# Substitutions in a minibinder designed against Neodiprion lysozyme

The target is lysozyme from Neodiprion.

Target sequence: MSGLIRRGLTATVILAILLTPDSISAKKYTRRELARGLMSLGVSKDDIAMWICIATHESGLDSDAINRCNDDSSWDHGLWQINDKYWVGRNRRGGACGFSAAEVRGDNLANAVQCVRYILDEHRRLQGDGWLAWSVYSDQRHCRGDLSSYVEGCF

Starting binder sequence: MRYSREFMVELIKAYLEQPGSPAALYLLRGFLDDLRYELEHGDLSEAERRSVERYREIIQRILEEAE

All structures and binding outcomes here come from computation, and none is measured.

## Round 1

A23I+Y26R is predicted to be harmful. In the starting binder, the first template, both positions lie on helix 2: Ala23 fits against the target's Trp87, Tyr118 and Glu122, and Tyr26 covers its Gly95 and Ala96. The variant has no reliable placement. Branched isoleucine may crowd the first site, or arginine may cover the second poorly.

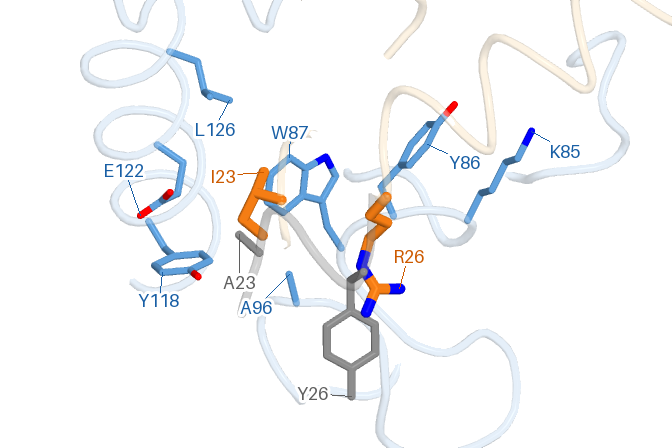
Close-up of A23I+Y26R with target Trp87, Ala96, Tyr118 and Glu122, showing old side chains in gray, new ones in orange and target residues in blue. These views use one predicted model apiece and draw its polar contacts as dashes; the text goes by what most predictions agree on, which may be fewer bonds.

## Round 2

A14V+A23R+L27P is predicted to be very harmful, leaving no dependable complex. Binder Ala14 only grazes the target's Leu126, but Leu27 rests on its Tyr86 and Trp87. Proline could disrupt that packing and helix 2 itself, while arginine puts a long, charged chain where a methyl group sat.

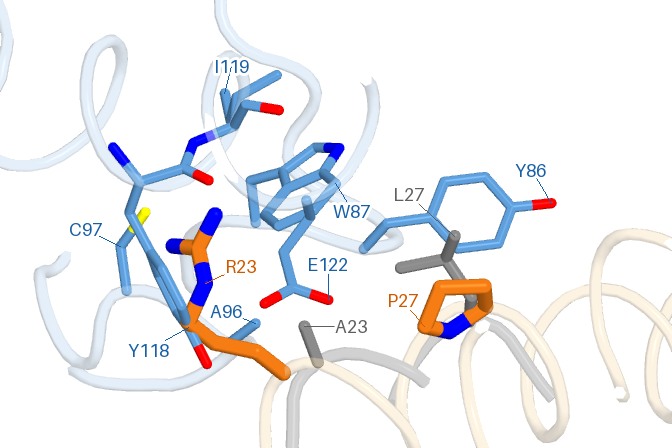
A23R+L27P laid onto the template's pose, near target Tyr86, Trp87, Tyr118 and Glu122.

## Round 3

The prediction for F7N+S21H+L27S is harmful. In the template, Phe7 on helix 1 lies against the target's His123, Leu126 and Gln127, and loop residue Ser21 hydrogen-bonds to its Glu122. The variant's position is uncertain, plausibly because small polar groups replace hydrophobic side chains on both contacting helices.

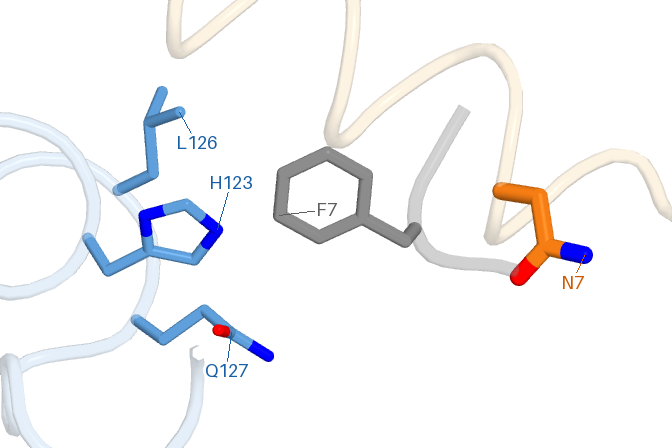
F7N superimposed on the template's pose, with target His123, Leu126 and Gln127.

## Round 4

M1I+A23T+L27M is predicted to be harmless, performing about like the template, which stays. The binder's Met1 touches target Trp134 and makes backbone hydrogen bonds to Asp76 and Asn83. Ile1 keeps Trp134, adds Ala133 and bonds to Gln81 and Trp87 instead.

Binder Thr23 shifts to the target's Ala96, while Met27 preserves the packing on its Tyr86 and Trp87. Elsewhere, binder Tyr3 loses its hydrogen bonds and Ser4 gains one to target Gln127. Gains and losses seem to balance.

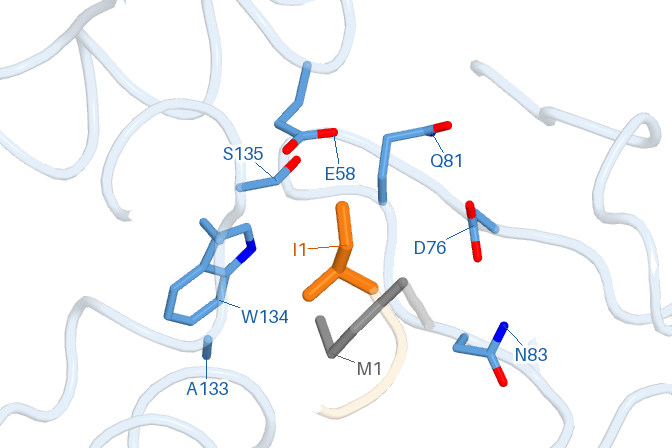
M1I among target Asp76, Gln81, Asn83, Ala133 and Trp134.

## Round 5

M1L+F31W is predicted to be strongly harmful. Phe31, on the binder's helix 2, normally leans on the target's Tyr86, but this variant cannot be placed with confidence. Tryptophan may be too large there, or leucine may fit position 1 poorly, even though isoleucine is tolerated in round 4.

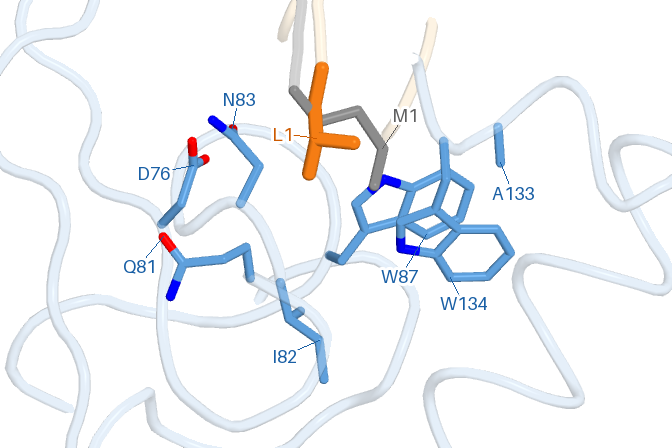
M1L with target Asp76, Gln81, Asn83 and Trp134.

## Round 6

M1F+F31L is also predicted to be very harmful, with no trustworthy binding arrangement. A rigid ring replaces the binder's flexible methionine beside target Trp134, and the aromatic partner of target Tyr86 disappears. Both substitutions are hydrophobic, so shape probably matters at one or both sites.

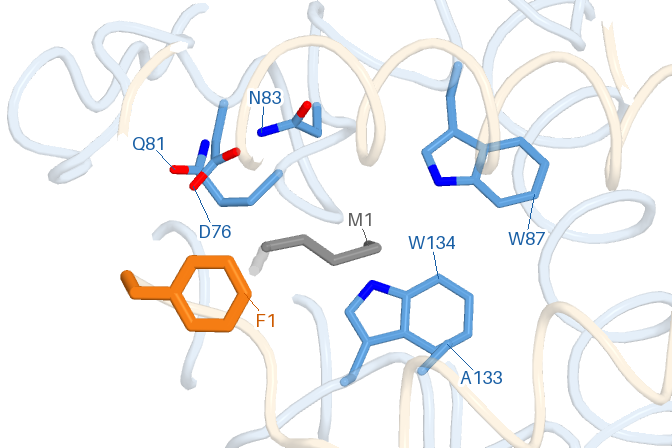
M1F laid onto the template's pose, near target Asp76, Asn83 and Trp134.

## Round 7

R2Y+Y37R is predicted to be helpful and becomes the template. Binder Arg2, in the N-terminal loop, gives up a salt bridge with the target's Asp71, and Tyr2 finds no lasting partner. On helix 2, Tyr37 has no stable contact, while its replacement Arg37 approaches the like-charged target Lys85.

Binder Met1 does gain packing against target Asn83, but these contacts do not readily explain the improvement. The Asp71 salt bridge appears dispensable.

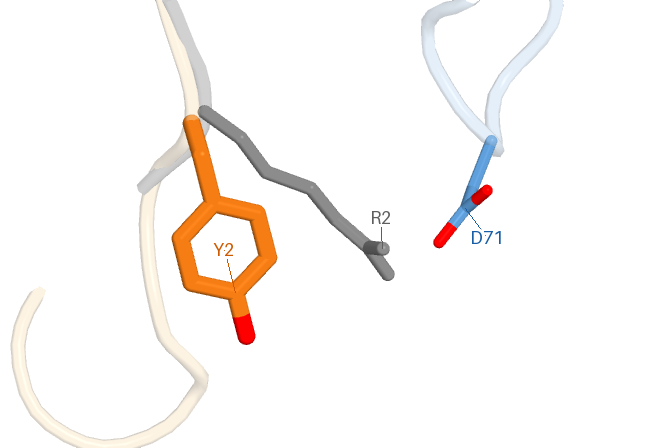
R2Y beside target Asp71.

## Round 8

For A23Y+G30F, the predicted effect is severely harmful, and no convincing complex forms. Binder Ala23 sits against the target's Trp87, Tyr118 and Glu122, while Gly30 skims its Lys85 and Tyr86. Small residues may let helix 2 lie close, and a ring at either position could push it away.

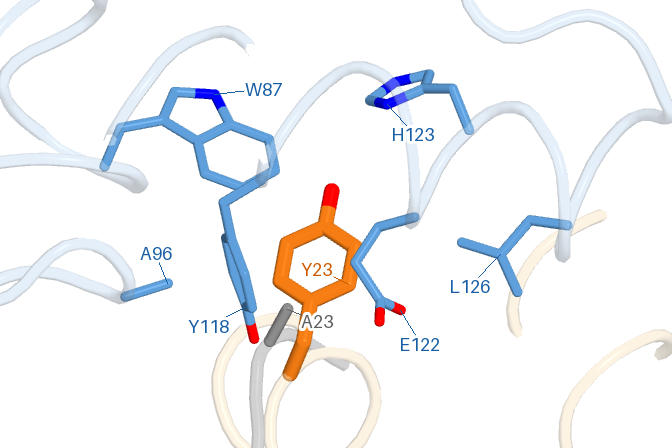
A23Y with target Trp87, Tyr118 and Glu122.

## Round 9

Y3M+D33E+Q60E is predicted to be very helpful, and all three substitutions enter the template. Binder Tyr3 touches the target's Tyr86 and His123 and hydrogen-bonds to its Trp87 and His123. Met3 drops those bonds and packs against Tyr86 and Trp87, a good match for a flexible, nonpolar chain.

On helix 2, Asp33 has no steady partner, whereas the longer Glu33 lies along target Lys85 and forms a salt bridge with it. Position 60, on helix 3, has no lasting target contact either way.

Binder Phe7 also gains target Trp87 and Glu122 as Ala23 loses them, and Ser4 bonds to target Gln127. Both the repacking and the new charge pair could contribute, though neither is tested alone.

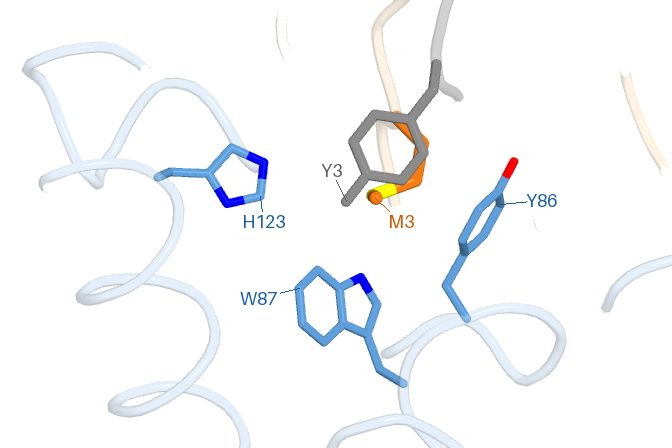
Y3M with target Tyr86, Trp87 and His123.

## Round 10

L11R+L27M+R37Y is predicted to be very harmful. On helix 1, Arg11 retains leucine's contact with target Leu126 and forms a salt bridge with Glu122, but comes close to the target's positive Arg125. Binder Met27 keeps the same partners, while Tyr37 loses the contact that Arg37 by now makes with target Asp72.

Binder Phe7, Ala23 and Tyr26 all lose some packing. Since Met27 is tolerated in round 4, the other substitutions are likelier causes.

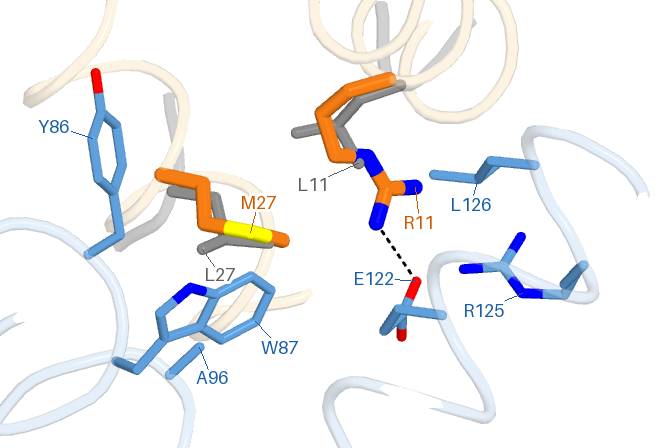
L27M+L11R with target Tyr86, Trp87, Glu122, Arg125 and Leu126.

## Round 11

F7Y+E10D is predicted to be harmful. Binder Tyr7 keeps the target's His123, Leu126 and Gln127 but loses Trp87 and Glu122, perhaps because its hydroxyl fits poorly. On the same helix, Glu10 rests on target Leu126, whereas the shorter Asp10 hydrogen-bonds to Gln127 instead. Binder Ser4 loses its own bond to that glutamine.

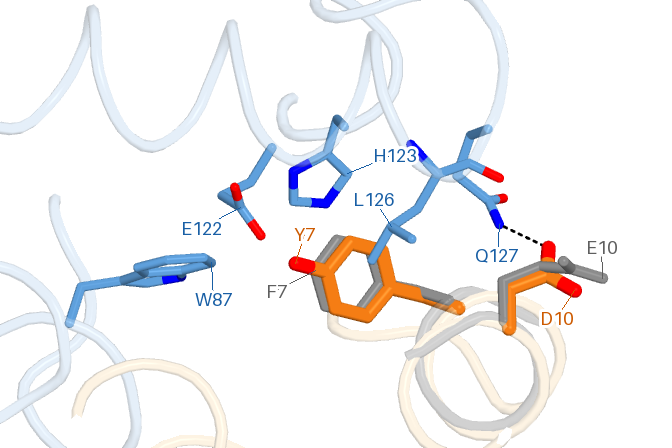
F7Y+E10D with target Trp87, Glu122, His123, Leu126 and Gln127.

## Round 12

A strongly harmful effect is predicted for L11Y+L27F+D34E. The binder's new rings keep the leucines' partners, yet its Ala23 loses target Tyr118 and its Tyr26 loses target Ala96, suggesting that helix 2 shifts.

Binder Asp34 makes a salt bridge with the target's Lys85 and a hydrogen bond with its Tyr86. Glu34 loses both while staying near the negative target Asp72. The extra length that seems to suit position 33 may overshoot here.

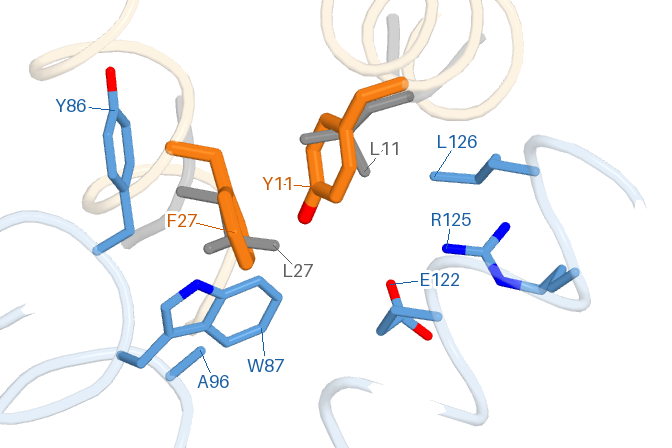
L27F+L11Y with target Tyr86, Trp87, Ala96 and Leu126.

## Round 13

E10D+F31W is predicted to be harmful. Binder Asp10 only brushes target Leu126, and Trp31, despite its size, makes scant contact with target Tyr86. The binder's Ser4, Ala23 and Tyr26 also lose contacts. As in round 11, shortening Glu10 appears to remove carbon surface that covers Leu126.

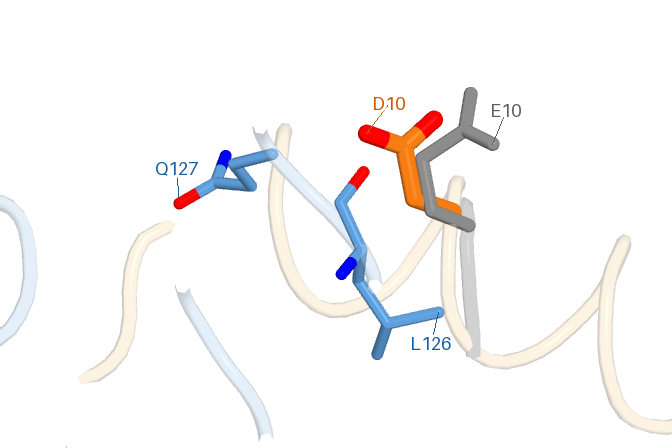
E10D near target Leu126 and Gln127.

## Round 14

Y2E+M3S+Y26S is predicted to be highly harmful. Binder position 2 stays marginal, but Ser3 scarcely reaches target Trp87 and loses Tyr86, while Ser26 keeps target Gly95 without Ala96. The serines probably offer too little surface, and Glu2 adds negative charge to a binder facing several target carboxylates.

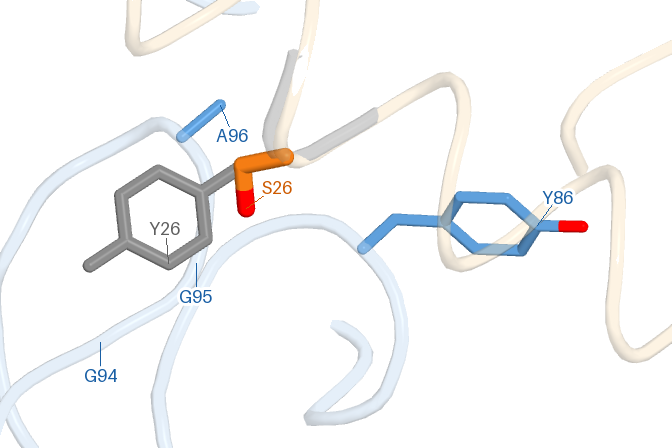
Y26S with target Gly95 and Ala96.

## Round 15

F7H+E10V+R37T is predicted to be very harmful and yields no reliable placement. Histidine is smaller and more polar than the binder's extensively packed Phe7. Valine and threonine tend to weaken helices, and may not reach the target's Leu126 and Asp72 as Glu10 and Arg37 do.

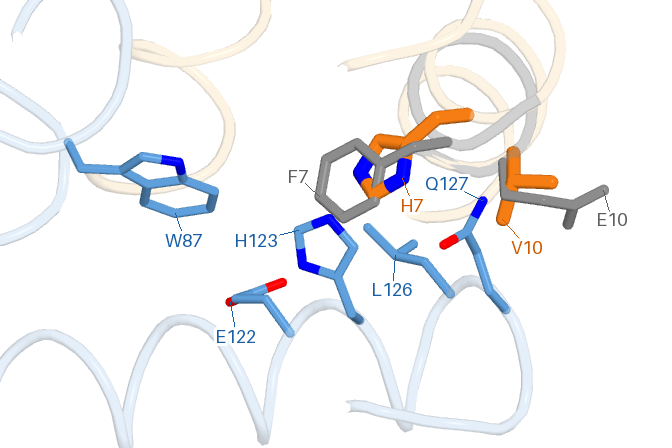
F7H+E10V with target Trp87, Glu122, His123, Leu126 and Gln127.

## Round 16

L11V+G30R+R37H is predicted to be severely harmful. Binder Val11 only just reaches target Leu126, and His37 loses target Asp72. Binder Gly30 makes a backbone hydrogen bond to target Tyr86; Arg30 instead presses against Tyr86 and the positive Lys85. Its bulk may displace helix 2, since Ala23 and Tyr26 again lose packing.

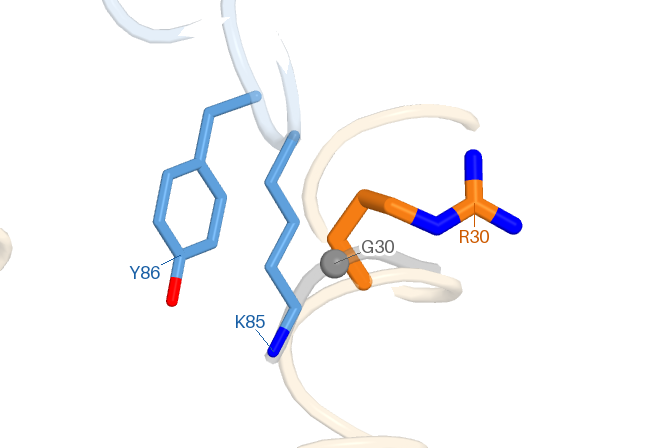
G30R beside target Lys85 and Tyr86.

## What this target wants from a binder

The best design is the template from round 9, carrying R2Y+Y3M+D33E+Y37R+Q60E. Its modelled interface is confident, and its predicted binding is far better than that of the start.

Final binder sequence: MYMSREFMVELIKAYLEQPGSPAALYLLRGFLEDLRRELEHGDLSEAERRSVERYREIIERILEEAE

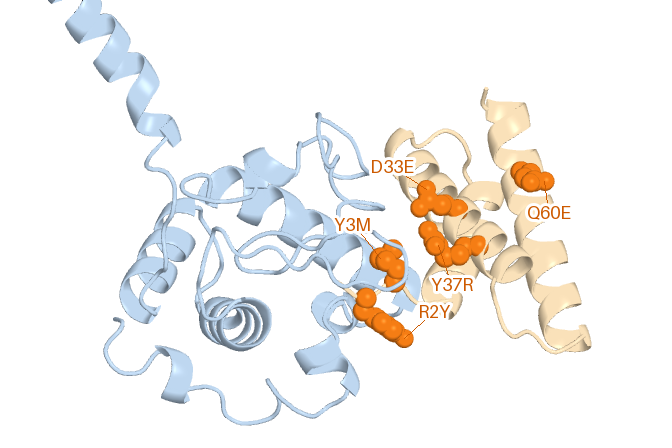
The whole final complex, with the target pale blue, the binder pale orange and side chains that differ from the start as orange spheres.

Because substitutions come in groups, preferences at single positions are inferences. The predictions favor well-fitted hydrophobic side chains around the target's Tyr86 and Trp87, supplied by binder Met3, Phe7, Leu27 and Phe31. Binder Met1 nestles by target Ala133 and Trp134, while Glu10 and Leu11 cover target Leu126 and Ser4 bonds to target Gln127.

Along helix 2, they favor small residues at 23 and 30 and a broad Tyr26 over target Gly95 and Ala96. The target's Lys85 suits acidic partners of the appropriate length, binder Glu33 and Asp34, and its Asp72 suits the long, positive Arg37.

The predictions argue against bulk at binder positions 23 and 30, proline in helix 2, more polar residues at 7, shorter side chains at 3, 10, 11 or 26, and replacing Phe31 or Asp34. A new salt bridge or hydrogen bond does not appear to compensate when the surrounding packing is lost.